Redesigning a minibinder for an AsnC family regulator

The target is an AsnC family transcriptional regulator from an unclassified Lachnoclostridium.

Target sequence: MDCIDLSILKCLKENSRQTASMISQTINLSVSAVIERIRKLEARGLIQQYTVVLDEKQLGNDLTVFVSVRLENPRFGEEFAKEASAHVNISECYYIAGDVDYLLKIVTDSSRSLELIHDDINGMAGVSWTKTLYVLSTIKNDVSILPEEIA

Starting binder: MIIAVDNFRDVRRMYRYSRRHPEASKRALLGYLRFIRVLFAREPGAEQNARDVARLIRRIERQ

This is the structural model for those sequences.
């Protein structure tokens, strides 16, 4: 990745609906060169996907909770991870080093759904202990962090 | 299974935050508190915690 690629990525991160023409004007490159560089970034997998980020509050999904999970034995890890990744209300799942084994992010719309999700998690393979942490507010939630300028 | 809402202080912190930030969702806070009350009610020895949370829920509902 060179400094031109980084400049293209900065444009896309700010607004991925920018056209190649708009990006070419920002970085002083031909439209065809911008298109070619983007295609290469996609082909090598540096650009993984295009998606939309939605306002959970406007969707009514304003209950955000983190759940710390401990498994009774590491042998359950593969099955737990499979179950967690398949759950629609678990938006993030991390295998972590520390006193607990996994950290999950839950997004949902009601107390009743939160009860059901909590019961689902506690029924997953090997779960022996959970702790919930209510999210008071989300201050920052950047999807991707770009490196500093390449000299 | 152990519920790690460690004390009523965490619940009161949530209440104070909602008072300071009127943009914060009262519905979401009440939803979480109702969920936590159910978890305390299920936990042997945590019945007083469930009652304390229930009182806080009523206090928030009145504001």
């Amino acid at each position: 990745m060179d400094c031109i690629d980084l400049s293209i990525l900065k444009c896309l991160k700010e607004n991925s609906r920018q056209t190649a023409s708009m990006i070419s004007q920002t970085i002083n490159l031909s439209v065809s060169a911008v298109i070619e560089r983007i295609r290469k970034l996609e082909a090598r997998g540096l650009i993984q996907q295009y998606t939309v980020v939605l306002d959970e509050k406007q969707l009514g999904n304003d209950l955000t909770v983190f759940v710390s999970v401990r498994l009774e034995n590491p042998r359950f890890g593969e099955e737990f991870a499979k179950e967690a990744s398949a759950h629609v209300n678990i938006s993030e799942c991390y295998y972590i080093a520390g006193d607990v084994d996994y950290l999950l992010k839950i997004v949902t719309d009601s107390s009743r759904s939160l009860e059901l999700i909590h019961d689902d998690i506690n029924g997953m393979a090997g779960v022996s202990w959970t702790k919930t942490l209510y999210v008071l507010s989300t201050i920052k939630n950047d999807v991707s962090i770009l490196p500093e300028e390449i000299a | 299974m152990i519920i790690a809402v460690d004390n009523f202080r965490d619940v009161r912190r949530m209440y104070r935050y909602s008072r300071r930030h009127p943009e914060a969702s009262k519905r979401a806070l009440l939803g979480y508190l109702r969920f936590i009350r159910v978890l305390f009610a299920r936990e042997p020895g945590a019945e007083q915690n469930a009652r304390d949370v229930a009182r806080l829920i009523r206090r928030i509902e009145r504001q």

All structures and changes in binding described here are computed predictions, and none has been confirmed by measurement.

The first design swaps F35R in the binder's second helix and comes out behind the starting binder in the prediction. F35 packs against the target's L114, E115, H118 and T132, whereas the arginine version finds no reliable binding pose. A flexible, charged side chain probably makes a poor substitute for the ring. The starting binder remains the template, the best design so far, on which new swaps are made.

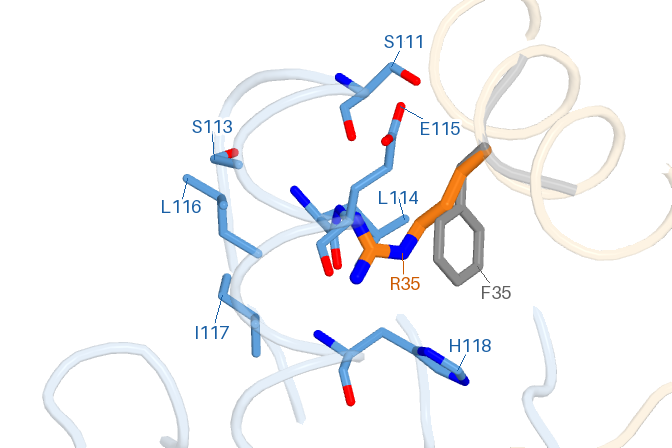
F35R laid onto the earlier pose, with the old side chain gray, the new one orange and target residues, including L114, E115 and H118, blue. Only one of the repeated predictions is pictured each time, with dashes for its possible hydrogen bonds; the description keeps to bonds found in a majority of the models.

Pairing I3M with R27H leaves the prediction about level, and the template stays. Position 3, in the binder's strand, only grazes the target either way. Histidine trades R27's salt bridge with target D62 for a hydrogen bond and still bonds to the backbone of target D109, which may be enough.

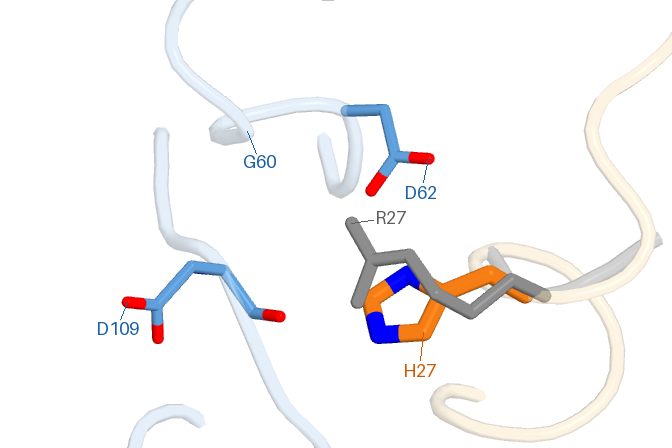
R27H with target D62 and D109.

With G31A and N49D together, the design comes out ahead in the prediction and becomes the template. G31 offers a backbone hydrogen bond to target S111, while alanine packs against S110 and S111. Position 49, in the third helix, makes no lasting contact before or after. The binder's M1 also gains a backbone bond to target L136 and its I2 reaches target F66, though its Y17 leaves L136. Neither swap can be credited alone.

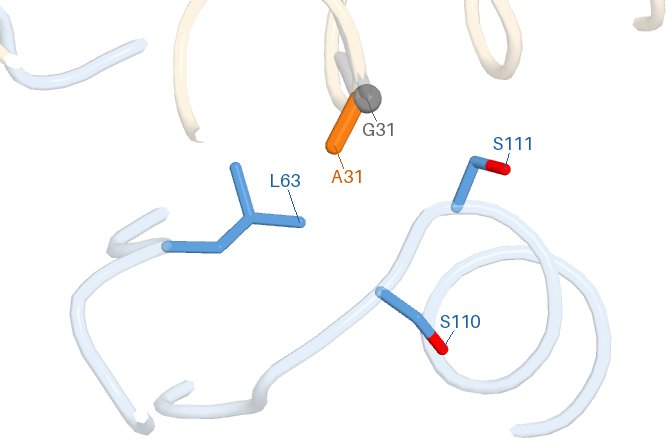
G31A with target L63, S110 and S111.

V5N, in the loop after the binder's strand, is predicted to finish about even and is not kept. Asparagine rests against target K131, which valine only brushes. The binder's M14 and Y17 gain contact with target L136, but M1 and I2 lose their new contacts, so the changes may cancel.

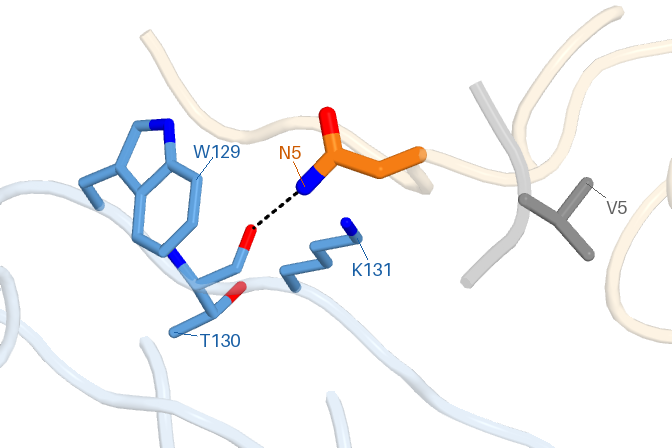
V5N with target W129, T130 and K131.

A24L, in the loop before the second helix, comes out far ahead in the prediction. Alanine scarcely reaches target L136, whereas leucine packs against it, plausibly burying more nonpolar surface. The binder's V5 and M14 also settle onto target Y134 and L136 respectively, while its S25 and A28 lose contacts with target D62. This is the new template.

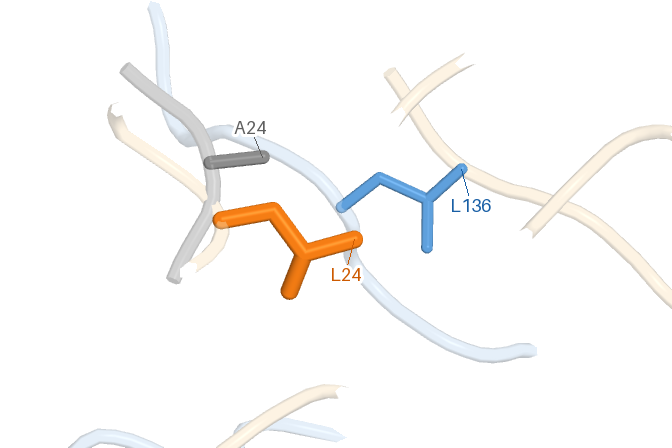
A24L with target L136.

R27S lands far behind in the prediction and is dropped. Serine hardly reaches target D62 and loses the bond to D109. The binder's S25 and A28 return to D62, while its Y32 loses contact with target L63 and T64. The small side chain may let the helix settle less favorably, so the lost salt bridge need not be the cause.

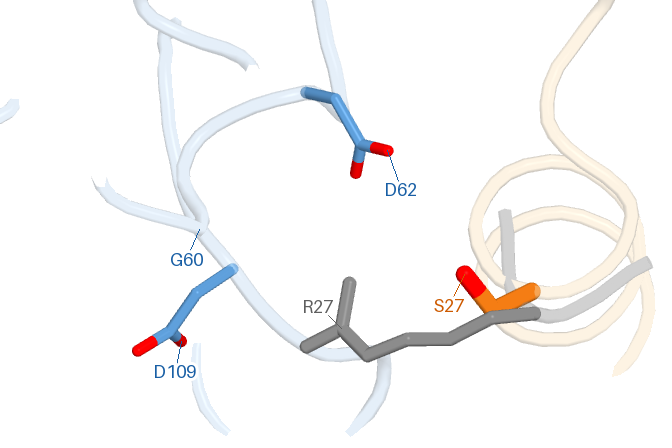
R27S with target G60, D62 and D109.

Swapping L24V puts the design far behind in the prediction, so leucine stays. Valine still touches target L136, but the binder's V5 leaves target Y134, A31 leaves target L63, and Y32 loses its bond to target T64. Since alanine also does worse here, leucine's longer reach appears to matter.

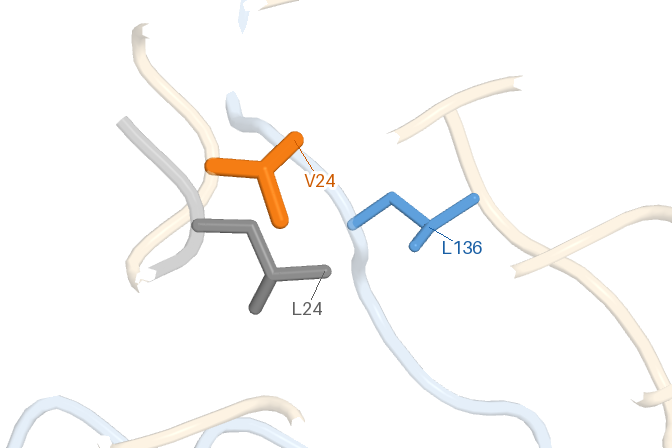
L24V with target L136.

For E23L, the prediction is roughly a tie, and the template is unchanged. The glutamate skims target K57 and S137, and leucine packs against S137. A nonpolar contact with a small polar residue probably adds little.

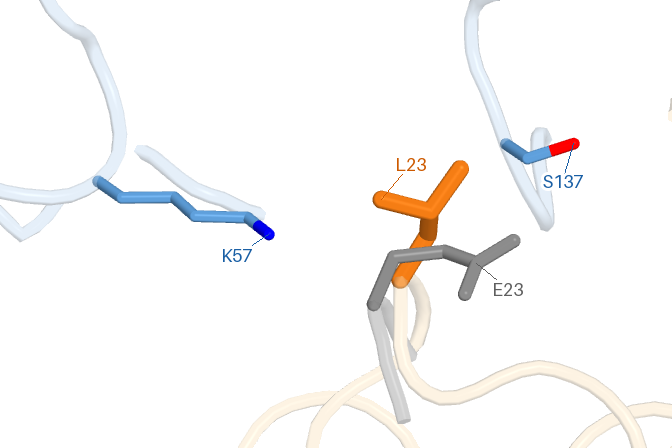
E23L with target K57 and S137.

The design carrying I2V and L39F comes out far behind in the prediction, and both swaps are discarded. Valine keeps isoleucine's packing on target L133 and V135 but misses F66. In the second helix, phenylalanine fails to hold leucine's contact with target H118, and the binder's Y32 loses target L114. Either swap, or both, could be responsible.

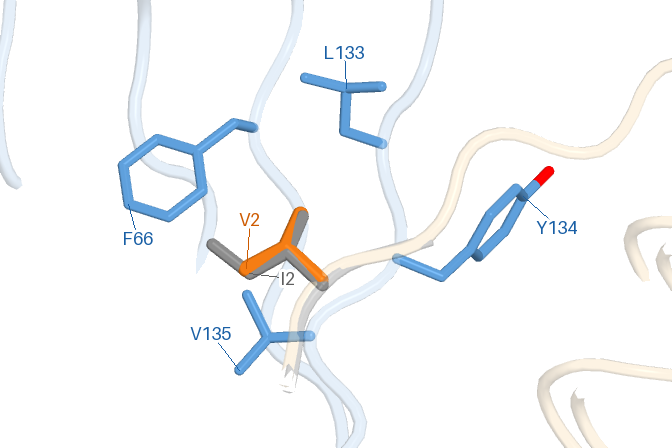
I2V with target F66, L133, Y134 and V135.

F35K trails the template by a wide margin in the prediction and is set aside. Lysine still lies against target L114 and H118 and hydrogen-bonds to T132 and Y134, but gives up packing on E115 and Y134. The binder's L39 loses target H118, and its R42 loses a salt bridge to target D119. New hydrogen bonds apparently cannot replace a broad nonpolar ring.

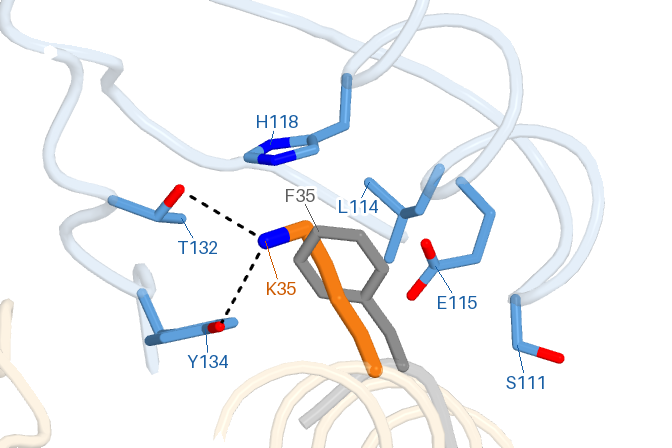
F35K with target L114, E115, H118, T132 and Y134.

With I2Q, the design falls far behind in the prediction, and isoleucine is retained. I2 sits against the target's hydrophobic F66, L133 and V135, while the glutamine version has no dependable pose. A polar amide is probably costly to bury there.

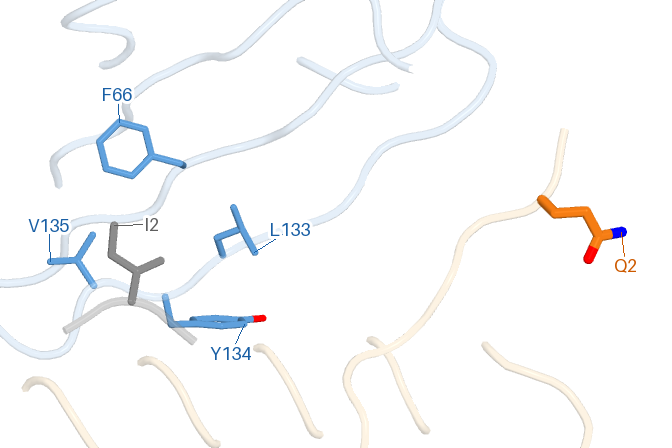
I2Q laid onto the earlier pose, with target F66, L133, Y134 and V135.

M1Y combined with F35Y comes out far behind in the prediction, and neither is kept. In the template, M1 packs on target L136 and pairs its backbone with L136 and S137, while F35 lies among target L114, E115, H118 and Y134. The variant cannot be placed with confidence, and the two tyrosines' effects cannot be separated.

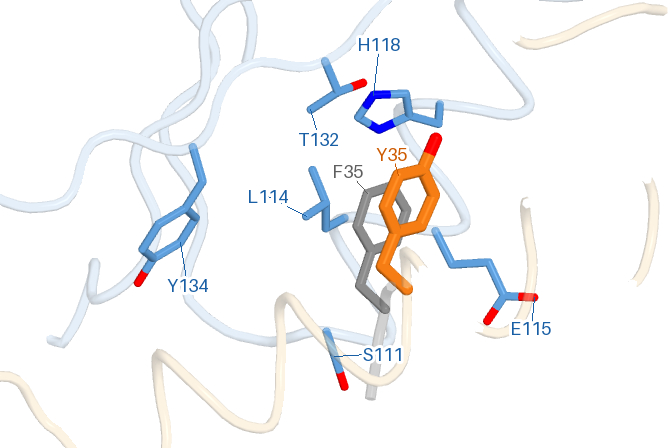
F35Y with target L114, E115, H118 and Y134.

A28K, in the second helix, moves ahead in the prediction and becomes the template. Alanine only just reaches target D62 and L63. Lysine packs on L63 and hydrogen-bonds to the backbone of D62, so the gain seems to come from a long side chain with a polar tip, with no salt bridge modelled.

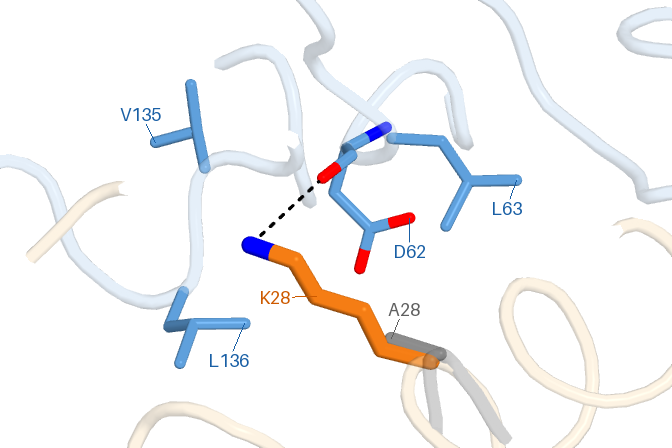
A28K with target D62, L63, V135 and L136.

R27K ends up about level in the prediction, and arginine stays. Lysine holds neither the salt bridge to target D62 nor the bond to D109, so these look dispensable in this template. The contacts alone do not explain why lysine is tolerated when serine is not.

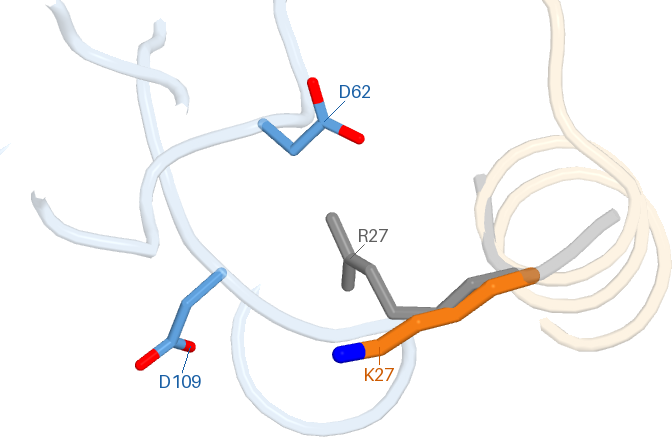
R27K with target D62 and D109.

D49Y comes out behind in the prediction, so aspartate remains. Neither residue holds a contact with the target, which leaves the result unexplained by the interface.

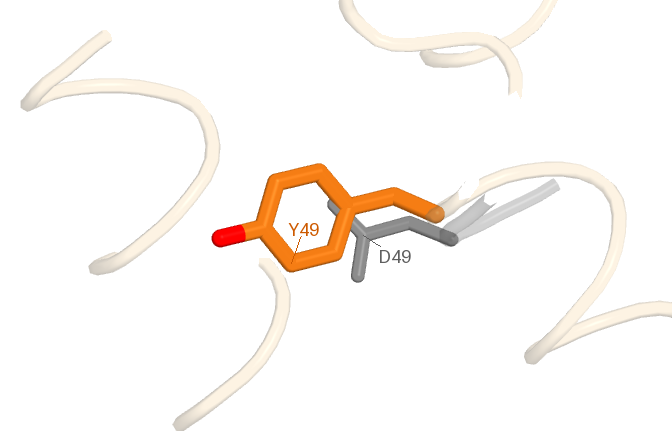
D49Y, with no target residue close enough to be drawn.

Together, Y32I and R42H leave the design far behind in the prediction, and neither is adopted. Y32, in the second helix, packs against target L63, V65, L114, Y134, V135 and L136 and hydrogen-bonds to the backbones of T64 and V135. Isoleucine keeps only Y134. Histidine, meanwhile, loses R42's salt bridge with target D119. Both losses may contribute.

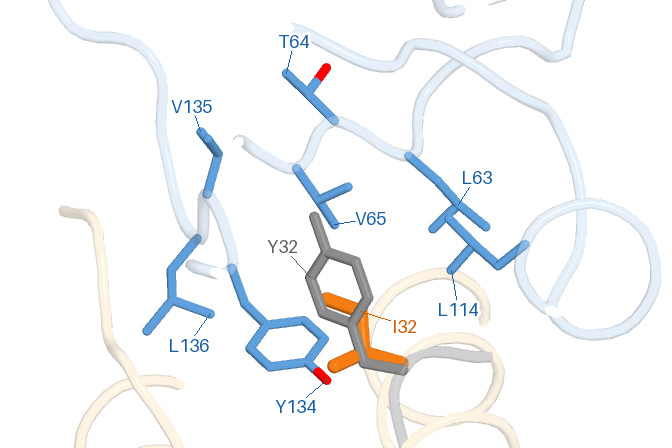
Y32I with target L63, T64, V65, L114, Y134, V135 and L136.

The best design overall carries A24L, A28K, G31A and N49D. It comes out far ahead of the starting binder in the prediction, with a confidently modelled interface.

Final binder: MIIAVDNFRDVRRMYRYSRRHPELSKRKLLAYLRFIRVLFAREPGAEQDARDVARLIRRIERQ

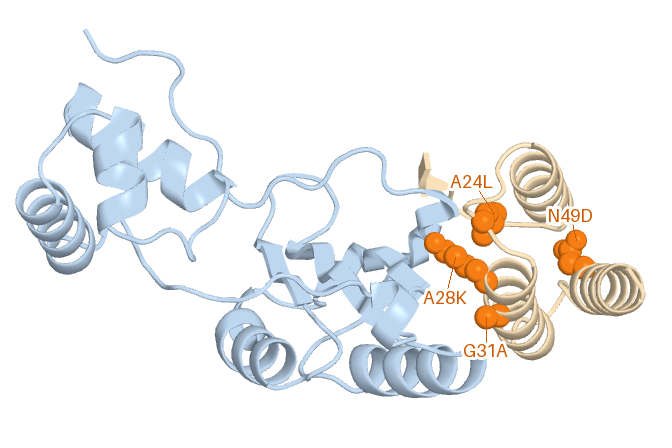
The whole final complex, with the target pale blue, the binder pale orange and side chains that differ from the start as orange spheres.

Against this target, the predictions favor a binder strand that pairs its backbone with target Y134, L136 and S137, with isoleucine at binder position 2 filling the hydrophobic patch of target F66, L133 and V135. They favor nonpolar cover for target L136, from the binder's M14, Y17 and especially a leucine at 24, where alanine and valine fall short.

Along the binder's second helix, they favor lysine at 28 to reach target D62 and L63, and phenylalanine at 35 against target L114, E115, H118 and Y134. Position 27 accepts arginine, lysine and apparently histidine. The small A31, the widely contacting Y32, the aliphatic L39 and the salt-bridging R42 are worth keeping, although each was tested only alongside another swap. The predictions argue against a polar residue at 2, a positive charge at 35, serine at 27 and, despite its distance from the target, tyrosine at 49.